# Reading a NusB Minibinder Through Its Side Chains

The target is the transcription termination factor NusB from Mycoplasmatota: MKKQANQRSQYQIRYDRLTFIYQALLLDLNLDEIYQAISQLEDLKDQEFLTNWTGLINQVPTIVSTHLKESWSWNRLDYMIKALFNLVITEAKVLKTEKAILISQATKLIQEYGDLNSIKLVSAILNKVI

The starting design is a 75-residue minibinder: MSEAAKRLAEKYRRAVEAAGGLSIASKKLFVASLKPYMKKNGIKSLKELAKYLYPDEKEAKEGLELLEQIFKDAQ

Predicted starting complex, target first:
Amino acid sequence: MKKQANQRSQYQIRYDRLTFIYQALLLDLNLDEIYQAISQLEDLKDQEFLTNWTGLINQVPTIVSTHLKESWSWNRLDYMIKALFNLVITEAKVLKTEKAILISQATKLIQEYGDLNSIKLVSAILNKVI
Amino acid sequence: MSEAAKRLAEKYRRAVEAAGGLSIASKKLFVASLKPYMKKNGIKSLKELAKYLYPDEKEAKEGLELLEQIFKDAQ
């Protein structure tokens, strides 16, 4: 019997989705492994969101790379930052969440879980691509 | 343990060994991402996790020490 959980805040929902994407990238999961991991999530909206994300996995690096300076490449980005771009670009495309909300939430996530020096880079790129 | 589960455990083992070099913030994310994996496999402690990831007794002792440090750093 499935238990009903208390409603998560939007920040907590984004954090939980961030940790899923982070793990998938860090472990270099293939698509089948990602689908299996998604199927085990308790929240059906998380499953739906992350399934949509799988359709964007190859697009996100290209979108971001267009706006990186010549000295940077997608592969050099920290896994937390890679996961954050995946999360935010997916939410913008799939849920149409307002750009200002997404940039604010991305900044809060970096402040808690990332390198503060990344905030300017991430904000500048997100402002151009979402 | 199925072949797929063995492959995933190997990926987690590699990730644990790499996680020692992560920043504090990245260790928090790593620890958070481990929790669903532990729950799925009925793993309730770091000692059980180490035994699950590292079947060899010597490697499990080293893995446990590393896991304990990662979790301590992530607090």
């Amino acid at each position: 019997m499935k238990k009903q959980a208390n409603q998560r805040s939007q920040y907590q929902i984004r954090y939980d989705r961030l940790t899923f994407i982070y793990q998938a990238l860090l472990l270099d999961l293939n698509l089948d492994e990602i689908y299996q991991a998604i199927s085990q999530l308790e929240d059906l909206k998380d499953q739906e969101f992350l399934t949509n994300w799988t359709g964007l996995i190859n697009q996100v690096p290209t979108i971001v790379s267009t706006h990186l300076k010549e000295s940077w490449s997608w592969n050099r980005l920290d896994y937390m930052i890679k996961a954050l771009f995946n999360l935010v670009i997916t939410e913008a495309k799939v849920l149409k969440t307002e750009k200002a909300i997404l940039i604010s939430q991305a900044t809060k996530l970096i402040q808690e879980y990332g390198d503060l020096n990344s905030i300017k880079l991430v904000s500048a790129i997100l402002n151009k691509v979402i | 343990m199925s072949e797929a589960a063995k492959r995933l455990a190997e990926k987690y083992r590699r990730a644990v060994e790499a996680a020692g070099g992560l920043s504090i913030a990245s260790k928090k994310l790593f620890v958070a991402s481990l929790k669903p994996y532990m729950k799925k496999n009925g793993i309730k402690s770091l000692k059980e996790l180490a035994k699950y990831l590292y079947p060899d007794e010597k490697e499990a002792k080293e893995g446990l020490e590393l896991l304990e440090q990662i979790f301590k750093d992530a607090q």

The site on NusB combines helices and loops. It offers aromatic and nonpolar side chains, including Tyr22, Leu26, Leu27, Tyr79, Met80 and Tyr113, alongside polar Gln23 and acidic Asp28, Glu33 and Asp78. The binder faces it with its first two helices and the loop between them.

All structures and binding effects here are model predictions, and experiments might show something different. Each design modifies the running best, initially the starting sequence, and is compared with it.

## 1. Ser33 to Thr

Q: What happens to affinity when binder Ser33 changes to Thr?

A: Predicted affinity holds steady, so the starting design stays. Either side chain at this helix 2 position rests against target Gln23, and threonine's extra methyl group finds no new partner. Binder Lys40 loses contact with target Gln40 at no evident cost.

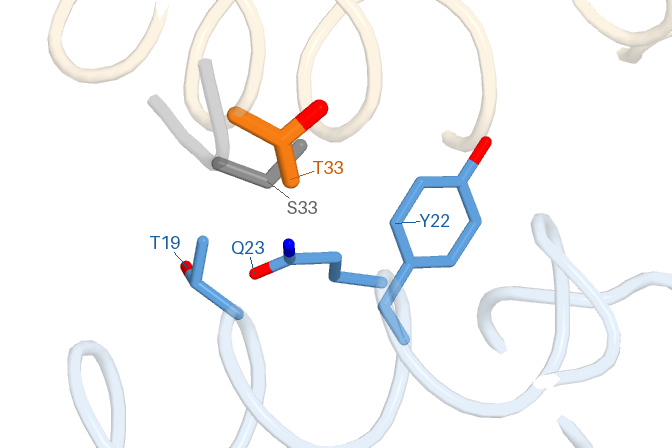
Ser33 to Thr, with the old side chain in gray, the new in orange, and target Thr19, Tyr22 and Gln23 in blue. Throughout, dashed lines are the polar contacts of just the one model drawn; the discussion ignores those that don't recur across predictions.

## 2. Lys11 to Ile

Q: If we change Lys11 to Ile, should we expect the binder to improve?

A: No, expect a steep decline. From helix 1, lysine lies against target Leu27, hydrogen-bonds to the Asp28 backbone and forms a salt bridge with Glu33. With isoleucine, the binder cannot be placed reliably, probably because both polar interactions depend on the missing charged tip.

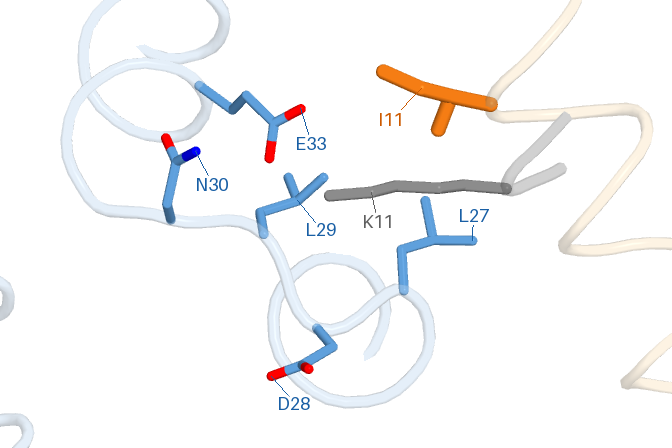
Lys11 to Ile beside target Leu27, Asp28 and Glu33.

## 3. Ala32 to Thr, Lys40 to Gln

Q: Do Ala32 to Thr and Lys40 to Gln undermine what the running best does well?

A: No, the design is predicted to keep pace, though it is not carried forward. On helix 2, Ala32 only grazes target Tyr15 and Thr19, whereas threonine presses against both and hydrogen-bonds to Tyr15. Position 40 meets target Gln40 either way. The added contacts bring no clear net benefit.

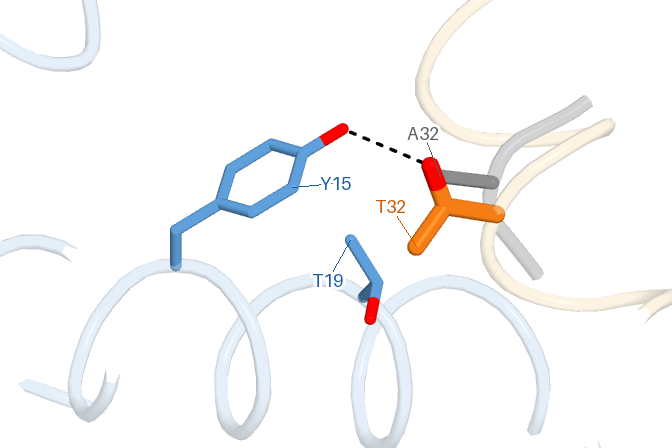
Ala32 to Thr near target Tyr15 and Thr19.

## 4. Tyr12 to Ile, Leu29 to Trp

Q: How does affinity respond to Tyr12 to Ile together with Leu29 to Trp?

A: Predicted affinity falls sharply, and no dependable binding arrangement emerges. Tyr12 on helix 1 normally touches target Leu27 and hydrogen-bonds to Gln23, while binder Leu29 on helix 2 nestles among target Tyr22, Met80 and Tyr113. Isoleucine may be too short or tryptophan too bulky, but their effects cannot be separated.

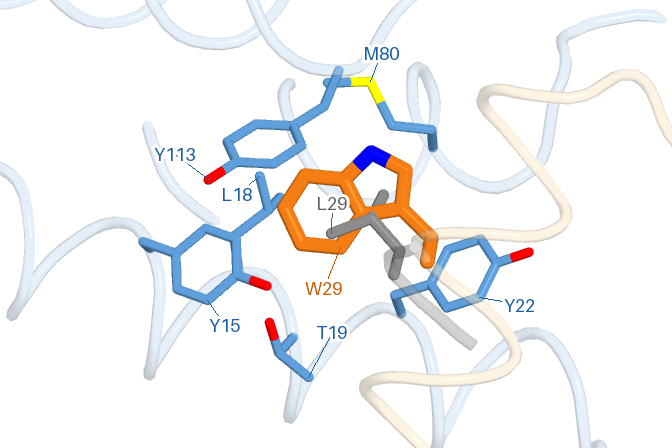
Binder Leu29 to Trp among target Tyr22, Met80 and Tyr113.

## 5. Leu22 to Asn, Phe30 to Met

Q: Should Leu22 to Asn and Phe30 to Met make a better binder?

A: No, expect a decline. Loop residue 22 remains marginal, brushing target Asp78 and Tyr79 instead of Tyr22. On helix 2, methionine preserves phenylalanine's contact with target Leu26. Losing the aromatic ring or making the loop more polar could be responsible; the contacts do not settle it.

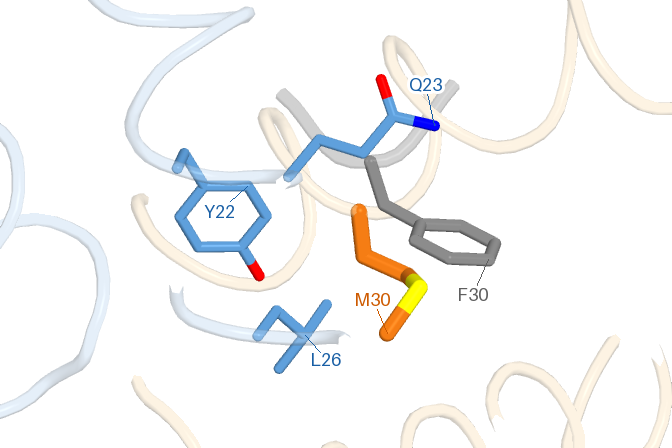
Phe30 to Met beside target Tyr22, Gln23 and Leu26.

## 6. Ser33 to Val

Q: Does Ser33 to Val undermine the existing interface?

A: No, it builds on it, improving predicted binding and becoming the running best. Valine keeps serine's contact with target Gln23 and adds Tyr22. In the binder's loop, Leu22 now meets target Leu26 and Tyr79, and Ser23 hydrogen-bonds to target Asp78, although binder Ala25 and Lys40 lose some contact.

Valine resembles threonine in shape but has a methyl in place of the hydroxyl. Since threonine makes no difference, a fully nonpolar surface beside the target's tyrosine ring seems to be what helps.

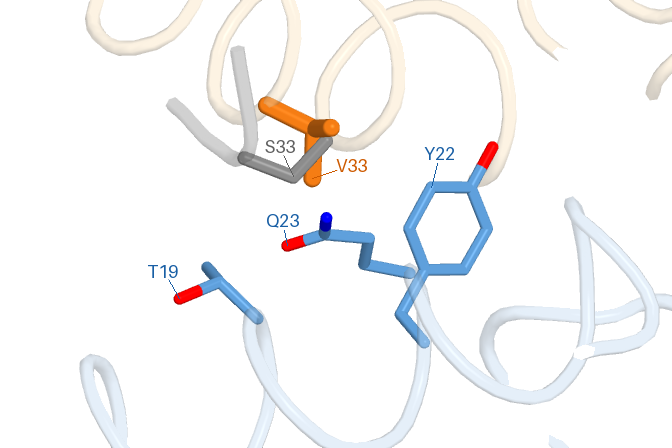
Ser33 to Val with target Thr19, Tyr22 and Gln23.

## 7. Lys11 to Gln, Ala25 to Val

Q: What happens to affinity with Lys11 to Gln and Ala25 to Val?

A: Computed affinity falls. Glutamine touches target Leu27 and hydrogen-bonds to its backbone, but gives up the salt bridge to Glu33, which pairs with binder Arg7 instead. On helix 2, residue 25 trades target Met80 for Tyr113. The lost charge is a plausible cause, though valine may contribute.

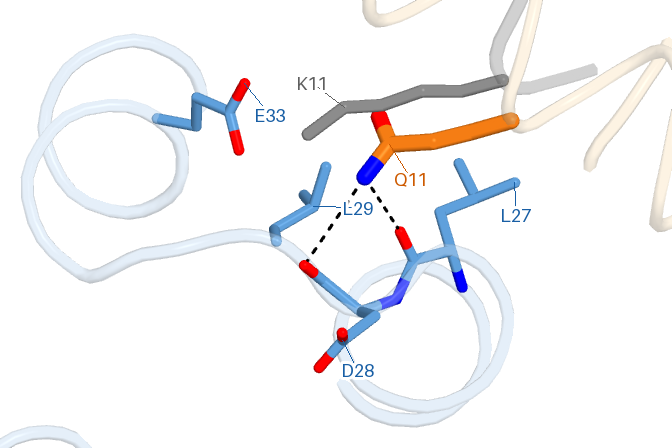
Lys11 to Gln near target Leu27, Asp28 and Glu33.

## 8. Tyr12 to Thr, Ala25 to Met

Q: Should we expect a gain from Tyr12 to Thr and Ala25 to Met?

A: No, weaker binding is expected. Threonine scarcely reaches target Leu27, which tyrosine lies against, and residue 25 again exchanges target Met80 for Tyr113. The binder's loop also loses its hold on target Leu26, Asp78 and Tyr79. Either the smaller residue at 12 or the larger one at 25 could disturb the fit.

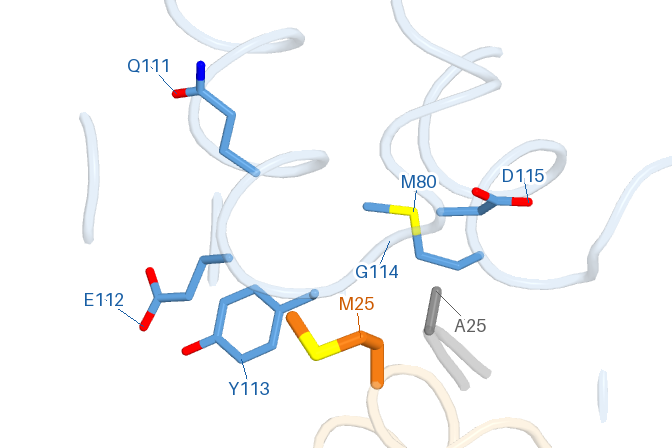
Ala25 to Met beside target Met80, Tyr113 and Gly114.

## 9. Leu29 to Arg

Q: Does changing binder Leu29 to Arg compromise the running best?

A: Yes, predicted binding suffers severely. Leucine sits among target Leu18, Tyr22 and Met80, while the arginine design has no convincing placement. Burying a long, charged side chain in this nonpolar patch probably costs its contact with water and offers little in return.

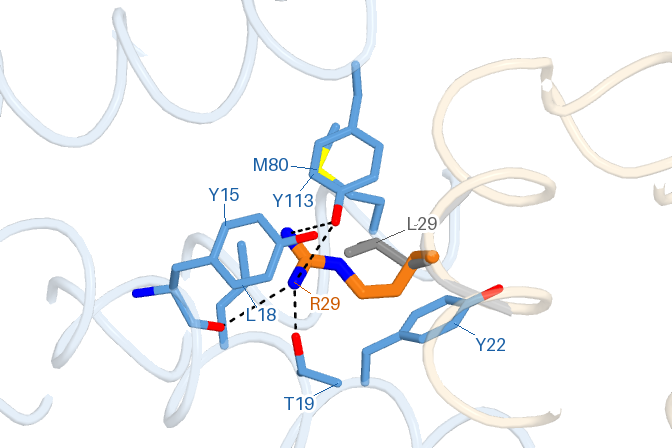
Binder Leu29 to Arg among target Leu18, Tyr22, Met80 and Tyr113.

## 10. Lys11 to Tyr, Lys27 to Glu

Q: Where does affinity go with Lys11 to Tyr and Lys27 to Glu?

A: Modelled affinity drops a long way. Tyrosine retains contact with target Leu27 but cannot form the Glu33 salt bridge. On helix 2, residue 27 goes from skimming target Tyr22 to having no consistent partner, and neighboring Ser26 lets go of target Tyr22 and Met80. The result fits a need for positive charge at 11 without isolating it.

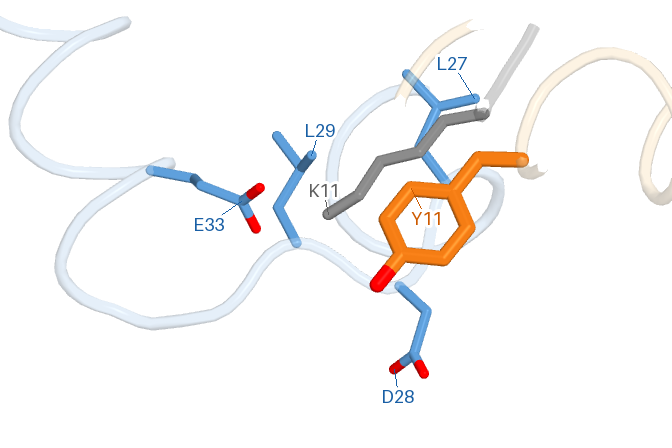
Lys11 to Tyr with target Leu27, Asp28 and Glu33.

## 11. Leu22 to Phe, Phe30 to Ile

Q: Would Leu22 to Phe and Phe30 to Ile improve the binder?

A: No, expect a decline. The binder sits differently, with residue 22 moving from target Leu26 and Tyr79 to Thr19, Tyr22 and Gln23. Residue 30 leaves target Tyr22 and Leu26 for Gln23 and Leu27, losing its backbone hydrogen bond to Tyr22. Both positions remain hydrophobic, which suggests that shape matters too.

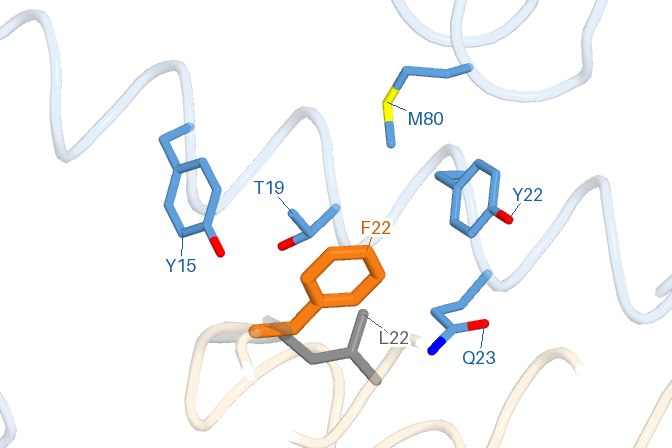
Leu22 to Phe near target Thr19, Tyr22 and Gln23, with the old binder laid onto the new pose.

## 12. Ser26 to Asp, Ala32 to Ile

Q: Do Ser26 to Asp and Ala32 to Ile undermine what the running best does well?

A: No, they build on it with a large predicted gain, and both enter the running best. On helix 2, Asp26 keeps serine's hydrogen bonds with target Tyr22 and the Met80 backbone. It adds a bond to the Tyr79 backbone and now leans on target Asp78 and Tyr79 rather than Tyr22. A carboxylate is a good acceptor for backbone NH groups, which may offset repulsion from nearby Asp78.

Meanwhile, Ile32 reaches target Tyr113, whereas alanine only grazes Tyr15. Either the new hydrogen bonding or the added nonpolar contact could drive the gain.

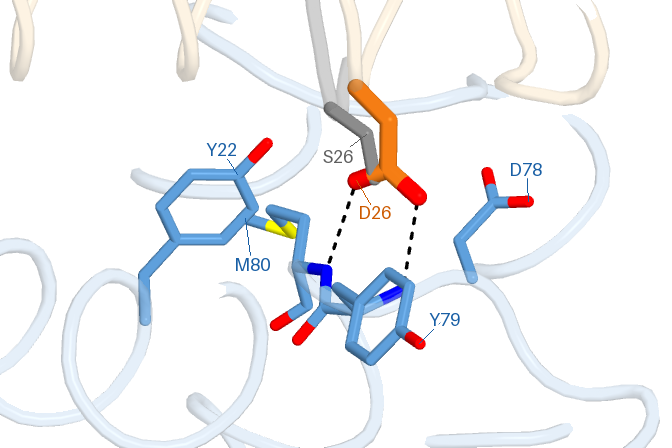
Ser26 to Asp beside target Tyr22, Asp78, Tyr79 and Met80.

## 13. Phe30 to Met

Q: What happens to affinity when Phe30 to Met is introduced alone?

A: Predicted affinity falls. Methionine still touches target Leu26, but the hydrogen bond from residue 30's backbone to target Tyr22 disappears. The rigid phenyl ring may help seat the helix for that bond, which the design with Ile30 also lacks.

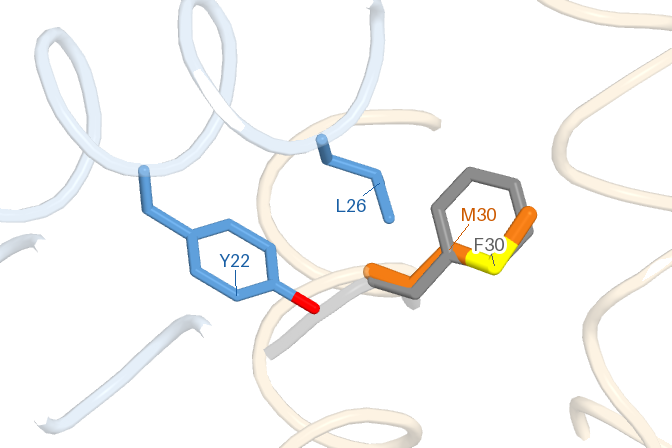
Phe30 to Met with target Tyr22 and Leu26.

## 14. Tyr12 to Trp

Q: If we change Tyr12 to Trp, should the binder improve?

A: Yes, improvement is expected, and this becomes the running best. Tryptophan gives up tyrosine's hydrogen bond to target Gln23 but covers Leu26 as well as Leu27, while binder Leu22 loses its Leu26 contact. A broad ring over these leucines appears to be worth more than the polar interaction.

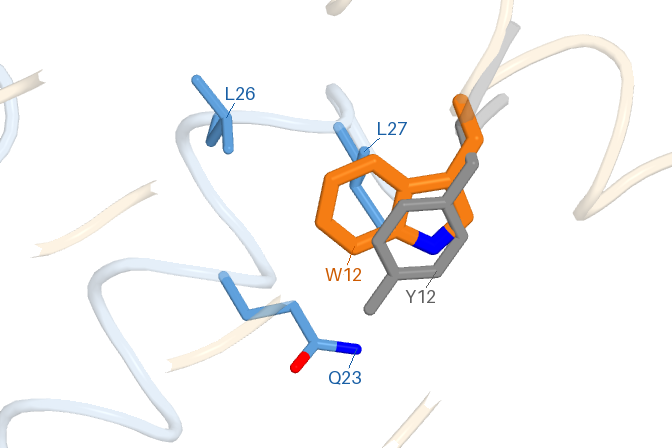
Tyr12 to Trp near target Gln23, Leu26 and Leu27.

## 15. Arg7 to Ala

Q: Does Arg7 to Ala weaken the running best?

A: No, predicted binding keeps pace, and the running best is unchanged. This helix 1 position makes only glancing contact with target Glu33 as either residue, so shortening it seems to remove little of value.

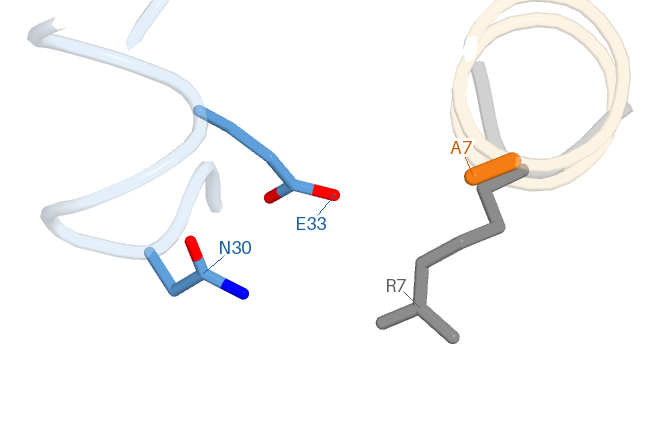
Arg7 to Ala near target Asn30 and Glu33.

## 16. Lys11 to Arg

Q: How does affinity respond to Lys11 to Arg?

A: Computed affinity holds steady, and lysine stays. Arginine preserves the contact with target Leu27, the hydrogen bond to the Asp28 backbone and the Glu33 salt bridge. Set against the designs with Ile, Gln and Tyr here, this points to a need for a long side chain with a positive tip.

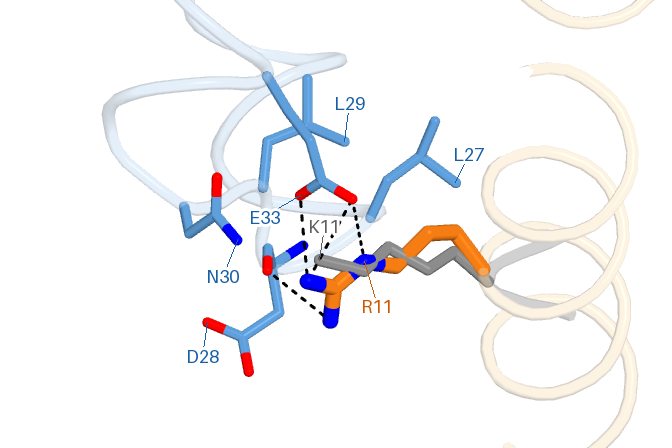
Lys11 to Arg beside target Leu27, Asp28 and Glu33.

## 17. Arg7 to Leu

Q: Should Arg7 to Leu give us a better binder?

A: No, expect no meaningful change, so arginine remains. Leucine, like arginine, hardly reaches target Glu33. Binder Lys11 fits less closely against that glutamate but keeps its salt bridge. Position 7 appears too peripheral for its chemistry to matter much.

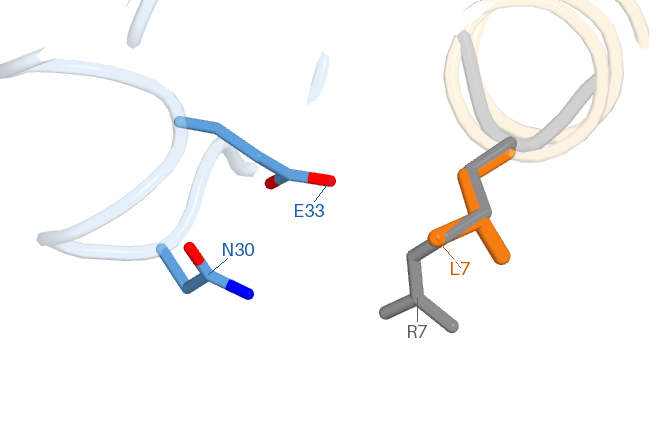
Arg7 to Leu with target Asn30 and Glu33.

## 18. Ala15 to Leu

Q: Does Ala15 to Leu undermine the running best?

A: Yes, the predicted loss is large. On helix 1, alanine lightly brushes target Leu26 and Leu27. Leucine makes fuller contact with Leu26, but binder Trp12 loses that same partner and Lys11 sits less snugly against target Glu33. The extra bulk probably crowds an already close fit.

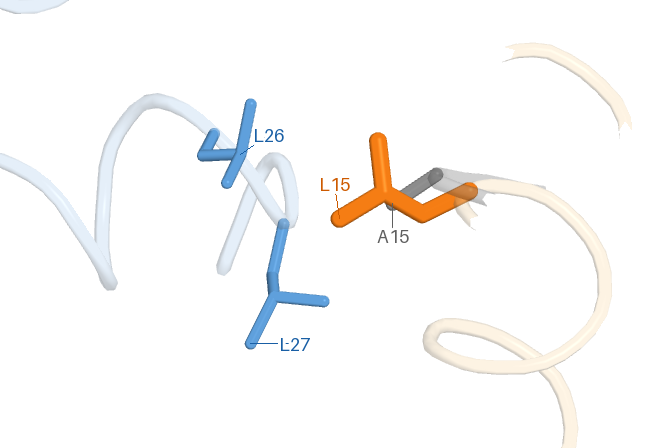
Ala15 to Leu beside target Leu26 and Leu27.

## What NusB wants from a binder

The best design overall is design 14: MSEAAKRLAEKWRRAVEAAGGLSIADKKLFVIVLKPYMKKNGIKSLKELAKYLYPDEKEAKEGLELLEQIFKDAQ

It carries Tyr12 to Trp, Ser26 to Asp, Ala32 to Ile and Ser33 to Val. Its interface is confidently modelled, and its predicted binding is far better than the starting design's.

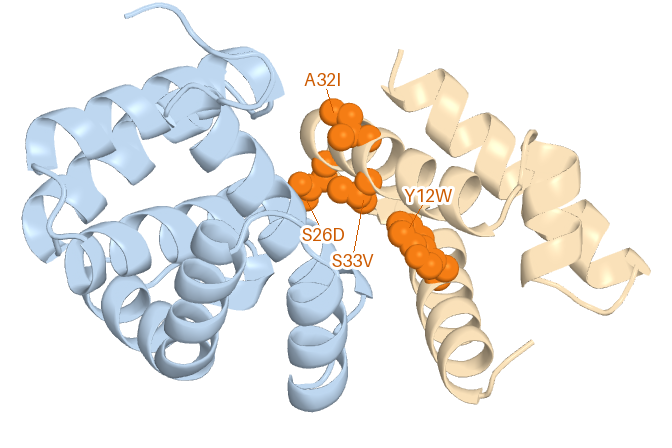
The final complex, with the target in pale blue, the binder in pale orange and side chains that differ from the start as orange spheres.

On helix 1, the predictions favor Lys or Arg at 11 to reach target Glu33 and the Asp28 backbone, and a broad aromatic ring at 12 over target Leu26 and Leu27. Position 15 does better as alanine than as leucine, while position 7 tolerates varied chemistry.

On helix 2, they favor a closely fitted nonpolar face: Leu29 among target Tyr22, Met80 and Tyr113, Phe30 on target Leu26, and Val33 against target Thr19, Tyr22 and Gln23. Binder Asp26, bonding to the backbone of target Tyr79 and Met80, and Ile32, touching target Tyr113, are supported as a pair. In the loop, Leu22 and Ser23 meet target Tyr79 and Asp78, respectively.

The predictions argue against removing the positive charge at 11, placing arginine at 29, replacing the ring at 30 or adding bulk at 15. Designs with smaller residues at 12, larger ones at 25 or tryptophan at 29 also fare worse, though those substitutions appear only alongside others.